Client: The target is the endospore appendages core domain-containing protein from Schinkia azotoformans.

Target sequence: MSCGGKQNGGTHLPANQFCCPQHQIFVEDFCGSLVGSIPVTTPIWTAPTVNDYFQGTFTVTNNSDAALAIGANGTATTTVPPRSTVSISVNQPTSFNVILGPNQQADYCIRLYKRV

Starting binder sequence: GYKKYKVTIKIKGKPIFIFIIEQPEKYEKPPTAEKKGDYVEIEYEDGSKIFIKKKPIEPPKIEEI

Predicted complex (target, then binder):
Amino acid sequence: MSCGGKQNGGTHLPANQFCCPQHQIFVEDFCGSLVGSIPVTTPIWTAPTVNDYFQGTFTVTNNSDAALAIGANGTATTTVPPRSTVSISVNQPTSFNVILGPNQQADYCIRLYKRV
Amino acid sequence: GYKKYKVTIKIKGKPIFIFIIEQPEKYEKPPTAEKKGDYVEIEYEDGSKIFIKKKPIEPPKIEEI
Repeated sequence: MSCGGKQNGGTHLPANQFCCPQHQIFVEDFCGSLVGSIPVTTPIWTAPTVNDYFQGTFTVTNNSDAALAIGANGTATTTVPPRSTVSISVNQPTSFNVILGPNQQADYCIRLYKRV
Repeated sequence: GYKKYKVTIKIKGKPIFIFIIEQPEKYEKPPTAEKKGDYVEIEYEDGSKIFIKKKPIEPPKIEEI
């Protein structure tokens, strides 16, 4: 937190102090498959600590002939139609959630973004 | 309530991957996590499976928390 202070004299000028944070963004991802029956809203991923990640995407390809549901942060309210791909993007994700009916199959990719 | 399990996956050249899964506390069989070639397989008591397309360098760990 080196921004916002007044500066008096010396060899340092305000323009010489970089006030914008420079962060390395870690991108973590995993992809995989879901097989079987998940009849209630179920996290397939939950963050180990709240606010670990500032952004995340959850992309699901429904390889079945019936709709399935996906969502984030305790809900699964987004429908993935049969034989279709849906992606959701979530600020500050704490979980990614699914509902799958019997014998349904899906491919998924989760991408997570973390600041320093 | 629910029983919570911490899953730990080590992948070559990357930070360890840690996440939480849950199942109702009345379930008798805890979920399993196994290395299956280039995937991690998590299997719940009801037979549902999550496959994670990651190549772990050792068997994943799962522990109740």

Consultant: All structures and effects discussed here come from a structural model, so they are plausible predictions that nobody has verified by measurement.

Client: What does p.Ile20Pro do to the binder?

Consultant: It is predicted to be deleterious. Neither this variant nor the starting design, our initial reference, docks convincingly, so contacts cannot explain the loss. Position 20 lies in the binder's second strand, which proline may disrupt because it has no backbone NH to donate.

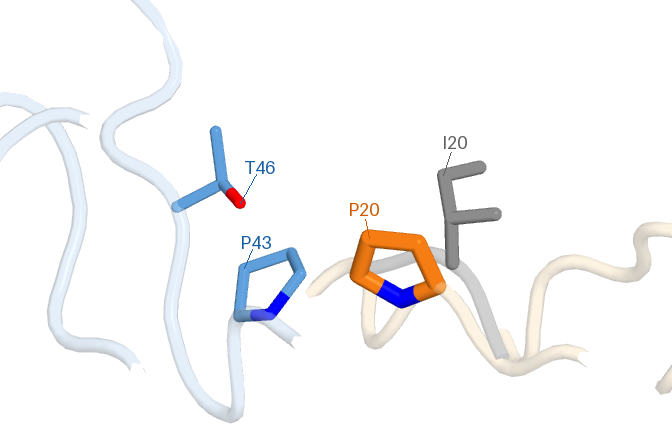
p.Ile20Pro near target Pro43 and Thr46, with the old binder overlaid on the new pose; in close-ups, old side chains are gray, new ones orange and target residues blue. Throughout, dashed lines are the polar contacts of just the one model drawn; the description keeps to bonds found in a majority of the models.

Client: How about p.Ile50Ser?

Consultant: That ranks lower than the reference, and the binder's placement remains uncertain. Replacing a branched hydrophobic residue in the fifth strand with a small polar one could weaken that strand or remove useful nonpolar surface.

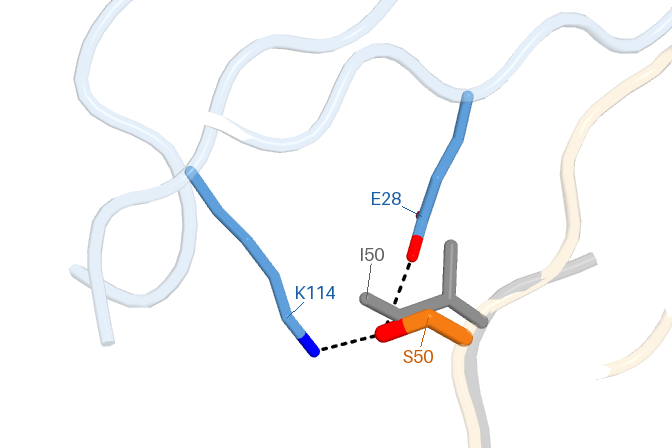
p.Ile50Ser with target Glu28 and Lys114, the old binder overlaid on the new pose.

Client: And p.Ser48Arg, in the same strand?

Consultant: A predicted loss. A long, positively charged side chain replaces a small hydroxyl-bearing one, but with no reliable complex for either version, the cause is unclear.

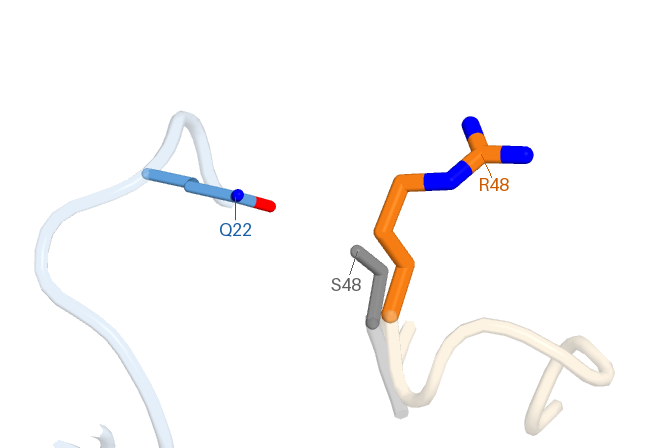
p.Ser48Arg with target Gln22, the old binder overlaid on the new pose.

Client: What happens with p.Phe51Pro?

Consultant: Predicted binding is weaker, and there is still no trustworthy binding mode. The mutation removes both an aromatic ring and a backbone hydrogen-bond donor from the fifth strand; either could matter.

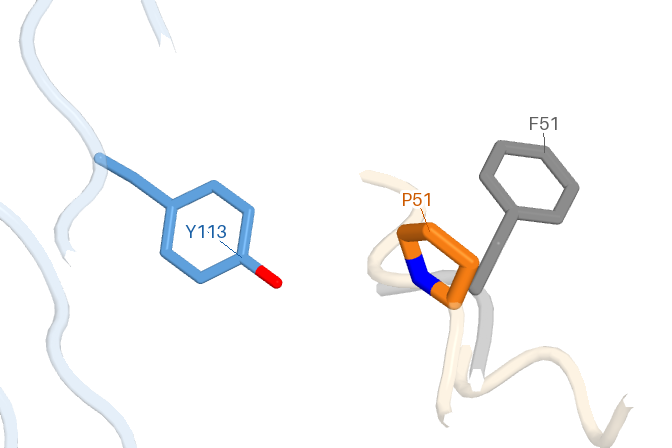
p.Phe51Pro with target Tyr113, the old binder overlaid on the new pose.

Client: What about p.Lys53Arg?

Consultant: It is predicted to stabilize the complex greatly, and it becomes the reference. The binder now takes a defined position. Arg53, in the loop after the fifth strand, forms a backbone-to-backbone hydrogen bond with target Cys31 and rests against Cys31 and Gly32. The charge is unchanged, so the advantage may lie in arginine's flat guanidinium group, which can lie over the surface that a glycine leaves open.

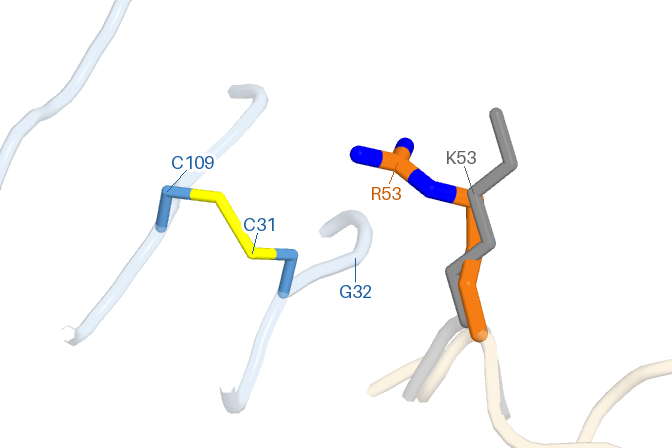
p.Lys53Arg with target Cys31, Gly32 and Cys109.

Client: On that reference, what does p.Ile20Met + p.Arg53Lys give?

Consultant: The pair is predicted to be deleterious. Binder Met20 keeps isoleucine's backbone bond to target Thr46 and its packing against Thr46 and Pro48. Lys53 still bonds to and touches target Cys31, but the Gly32 contact disappears. That fits the proposed role for arginine, although Met20 may share responsibility. We keep Ile20 and Arg53.

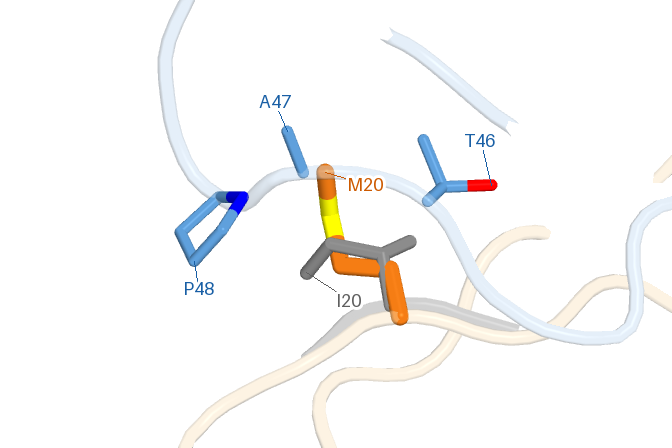
p.Ile20Met with target Thr46, Ala47 and Pro48.

Client: How does p.Lys54Glu fare?

Consultant: It brings a large predicted loss. Binder Lys54 hydrogen-bonds to the backbone of target Asp29, whereas the glutamate variant has no dependable placement. Glutamate's side chain cannot donate that bond, and it brings negative charge toward target Glu28 and Asp29, which may be costly in this arrangement.

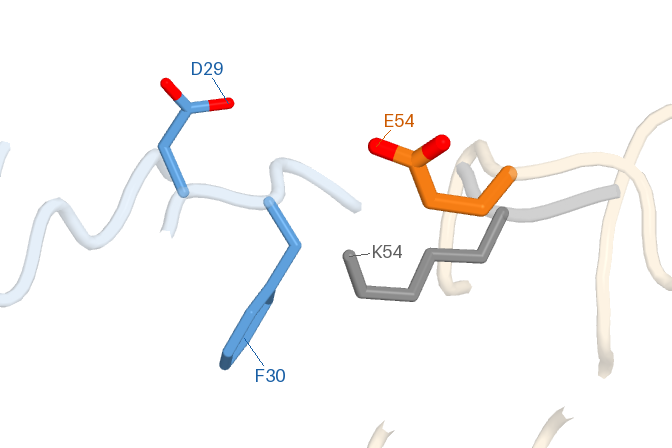
p.Lys54Glu with target Asp29 and Phe30.

Client: What of p.Pro15Asn + p.Lys49Trp + p.Ile52Phe?

Consultant: Together they rank far lower. In the reference, the binder's loop residue Pro15 touches target Phe26, Lys49 pairs its backbone with target Val35, and Ile52 sits against target Phe30. The variant no longer docks clearly. The bulky rings might crowd the fifth strand, or asparagine might loosen the loop, but their effects cannot be separated.

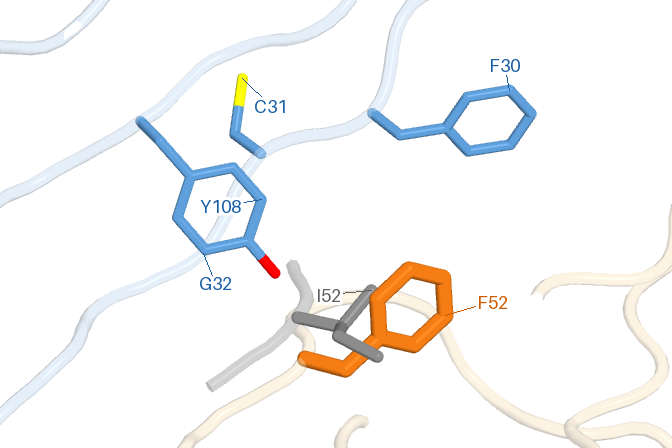
p.Ile52Phe with target Phe30, Cys31, Gly32 and Tyr108.

Client: And p.Phe19Tyr + p.Lys49Asp + p.Phe51Asn?

Consultant: These are predicted to destabilize the complex severely, leaving its geometry unresolved. Binder Phe19 had nestled against target Phe30 and Trp45. Binder Phe51 had paired with the backbone of target Ser33, touched Ser33 and Val35, and hydrogen-bonded through its backbone to target Tyr108. Aspartate and asparagine are poor strand formers, so they might undermine this pairing and the Val35 bond at position 49. Tyrosine's extra hydroxyl could also contribute.

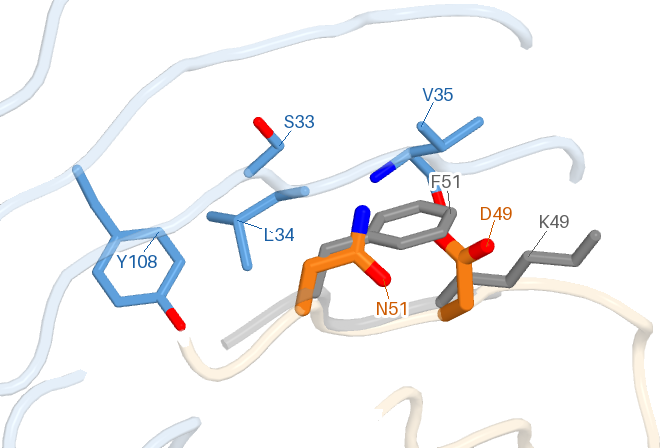
p.Phe51Asn and p.Lys49Asp with target Ser33, Leu34, Val35 and Tyr108, the variant overlaid on the earlier pose.

Client: What does p.Lys35Met + p.Lys54Glu do?

Consultant: Predicted binding is weaker than for the reference. Binder Glu54 touches target Phe30 in place of lysine's bond to Asp29, and binder Phe19 loses its own Phe30 contact. Position 35, in the third strand, has no lasting contact with the target as either residue. Still, the loss is milder than with Glu54 alone, so Met35 may help indirectly.

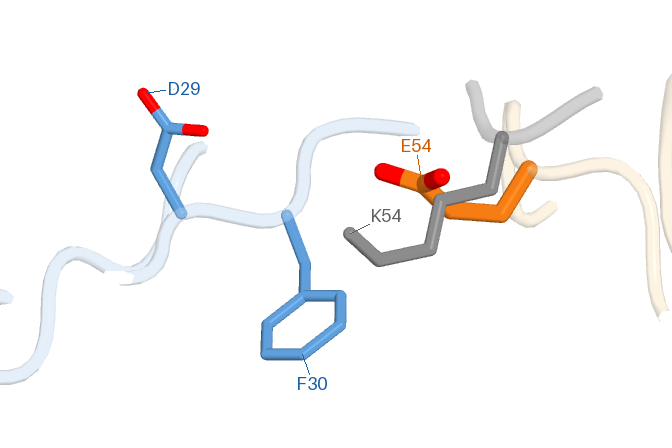
p.Lys54Glu with target Asp29 and Phe30.

Client: What about p.Phe19Met alone?

Consultant: This round ranks far lower, with no convincing complex. Methionine is hydrophobic but flexible, and in this background it apparently cannot replace the ring that lay against target Phe30 and Trp45.

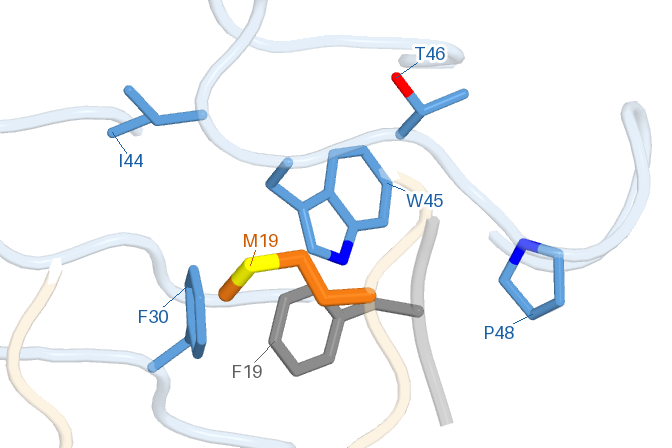
p.Phe19Met with target Phe30, Ile44, Trp45, Thr46 and Pro48, the variant overlaid on the earlier pose.

Client: How does p.Phe51Val + p.Arg53Met compare?

Consultant: It is predicted to be strongly deleterious, and the docking becomes uncertain. Valine suits a strand but offers less surface than binder Phe51 did to target Ser33 and Val35. Methionine lacks the charge and flat tip of Arg53, which lay by target Cys31 and Gly32. Either change could be responsible.

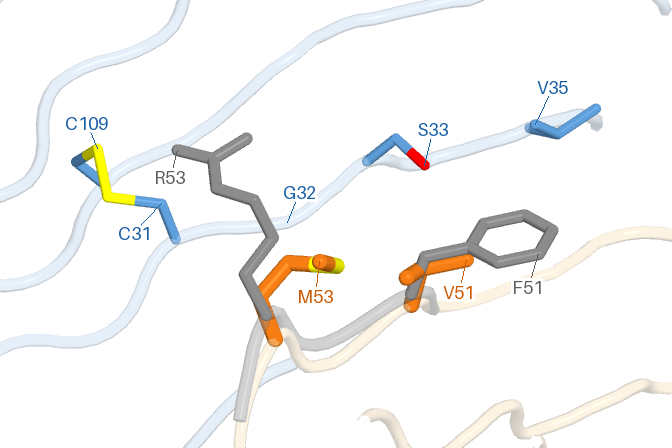
p.Phe51Val and p.Arg53Met with target Cys31, Gly32, Ser33, Val35 and Cys109.

Client: And p.Phe19Ile + p.Gly47Ala?

Consultant: The pair is predicted to be neutral, so the reference stays, although the binder shifts. Position 19 leaves target Phe30 and Trp45 and only grazes Pro43 and Ile44. Position 47, in the fifth strand, moves from brushing target Ser37 to brushing Val35 and Gly36.

Binder Ile11 and Ile16 now reach Phe30, and Ile16's backbone bonds to Trp45. Meanwhile, binder Pro15 leaves target Phe26, Phe17 leaves target Glu28, and Ile20 loses its Thr46 bond. The gains and losses seem to cancel, suggesting that other residues can cover Phe30.

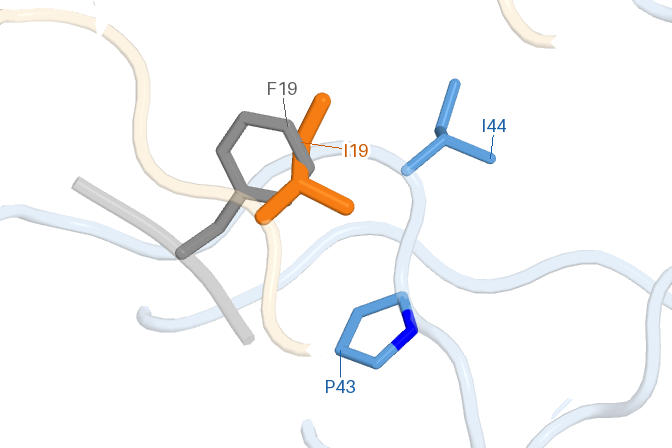
p.Phe19Ile with target Pro43 and Ile44, the old binder overlaid on the new pose.

Client: What comes of p.Asp46Thr + p.Arg53Tyr?

Consultant: A large predicted loss, with no well-defined complex. The backbone of binder Asp46, in a loop, had bonded to target Ser37, while Arg53 engaged target Cys31 and Gly32. Threonine could reshape that loop, and tyrosine, though flat, lacks arginine's charge and flexibility. Neither mutation is isolated here.

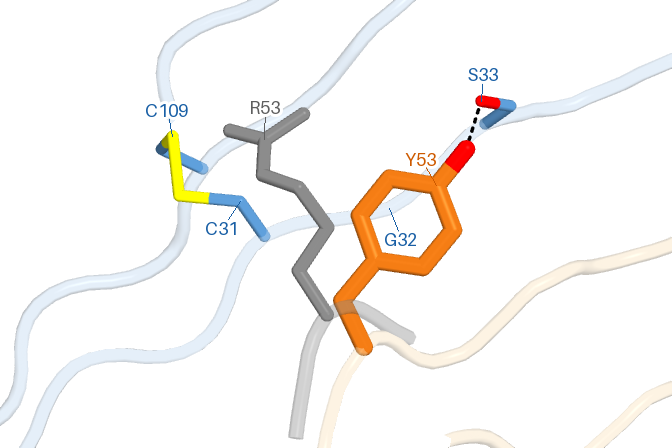
p.Arg53Tyr with target Cys31, Gly32, Ser33 and Cys109.

Client: What about p.Phe19Leu + p.Ile52Lys?

Consultant: Predicted binding is much weaker, and the binder finds no clear position. Both original residues touched target Phe30. Removing the ring at 19 while putting a charge at 52 plausibly leaves that hydrophobic patch poorly covered.

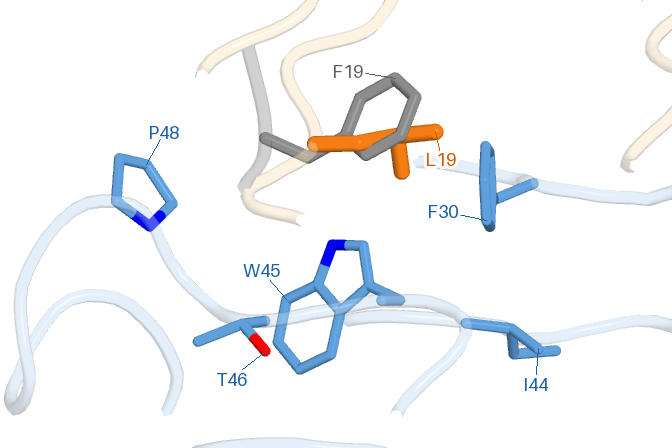
p.Phe19Leu with target Phe30, Ile44, Trp45, Thr46 and Pro48, the variant overlaid on the earlier pose.

Client: And p.Phe19Met + p.Ile52Leu?

Consultant: This combination is predicted to be strongly beneficial and becomes the reference. The binder shifts: Met19 lies against target Ile44 instead of Phe30 and Trp45, while Leu52 keeps the Phe30 contact. Binder Tyr2 gains target Val40, Ile16 gains Phe30, and Phe17 moves from Glu28 to Ile44. The Pro15 contact with target Phe26 and the Ile20 bond to target Thr46 are lost.

Met19 alone ranked far lower, so Leu52 makes the difference in its presence. Leucine branches farther from the backbone than isoleucine, which may permit the new fit. We have no result for Leu52 alone.

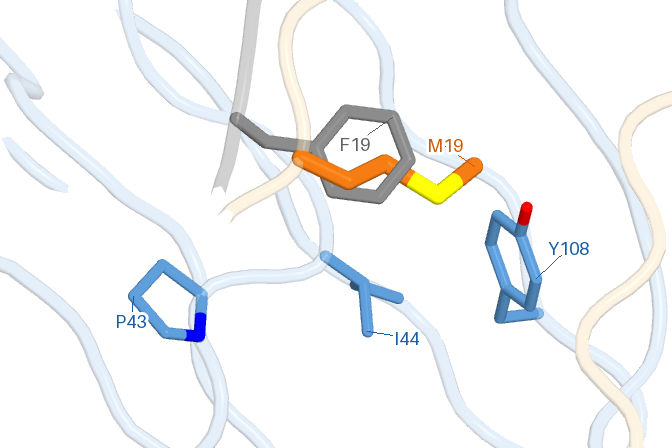
p.Phe19Met with target Pro43, Ile44 and Tyr108, the old binder overlaid on the new pose.

Client: From there, what does p.Lys26Asp + p.Lys35Met + p.Lys54Glu do?

Consultant: It gives a predicted gain, and all three mutations carry forward. Neither loop position 26 nor position 35 touches the target consistently, before or after. Position 54 gives up a salt bridge with target Glu28 and the bond to Asp29's backbone, but stays against Phe30. Binder Lys14 now bonds to that backbone and touches Phe30, and Pro15 meets Glu28. Binder Ile16 loses Phe30, and Phe17 loses target Ile110.

Lys14 taking over may explain why Glu54 is tolerated here despite the earlier losses, but no single mutation can be credited.

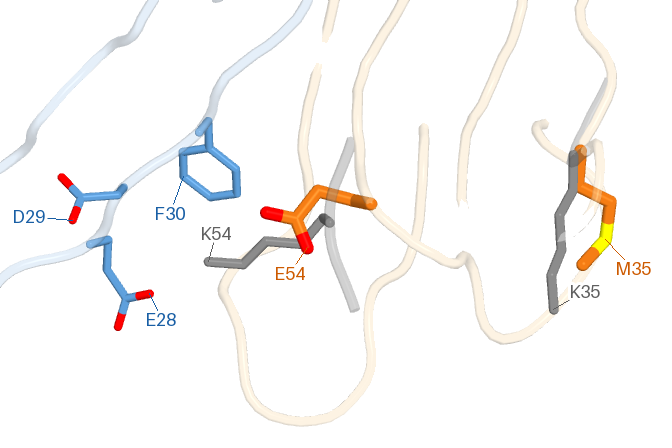
p.Lys54Glu and p.Lys35Met with target Glu28, Asp29 and Phe30.

Client: Which design is best overall?

Consultant: That one, carrying p.Phe19Met + p.Lys26Asp + p.Lys35Met + p.Ile52Leu + p.Lys53Arg + p.Lys54Glu. It ranks far higher than the start, and its interface is predicted with confidence.

Final binder sequence: GYKKYKVTIKIKGKPIFIMIIEQPEDYEKPPTAEMKGDYVEIEYEDGSKIFLREKPIEPPKIEEI

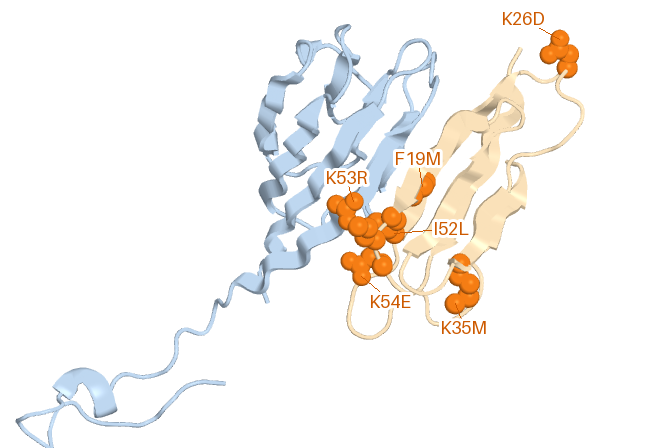
The whole final complex, with the target pale blue, the binder pale orange and side chains that differ from the start as orange spheres.

Client: So what does this target want from a binder?

Consultant: The predictions favor backbone pairing along two stretches. Binder Lys49, Phe51 and Arg53 pair with target Val35, Ser33 and Cys31, while binder Ile18 and Ile20 pair with target Thr46 and Pro43. Arginine is the preferred side chain at 53, lying over target Gly32 and also hydrogen-bonding to Ser33.

They also favor hydrophobic cover. Target Phe30 is met by binder Ile11, Phe17 and Leu52, with Lys14 and Glu54 alongside. Binder Phe17 also reaches target Trp45 and joins Met19 on Ile44, while Ile50 covers target Leu34 and Ile38. Keep phenylalanine at 51, Met19 together with Leu52, and a donor for target Asp29's backbone, such as lysine at 14 or 54.

The predictions argue against proline in either pairing strand and serine at 50. Polar residues at 51 or 52, and an aromatic at 52, also look unfavorable, though they appeared only in combinations. Judge positions 19 and 54 in context, since the same mutation there features in both predicted losses and predicted gains.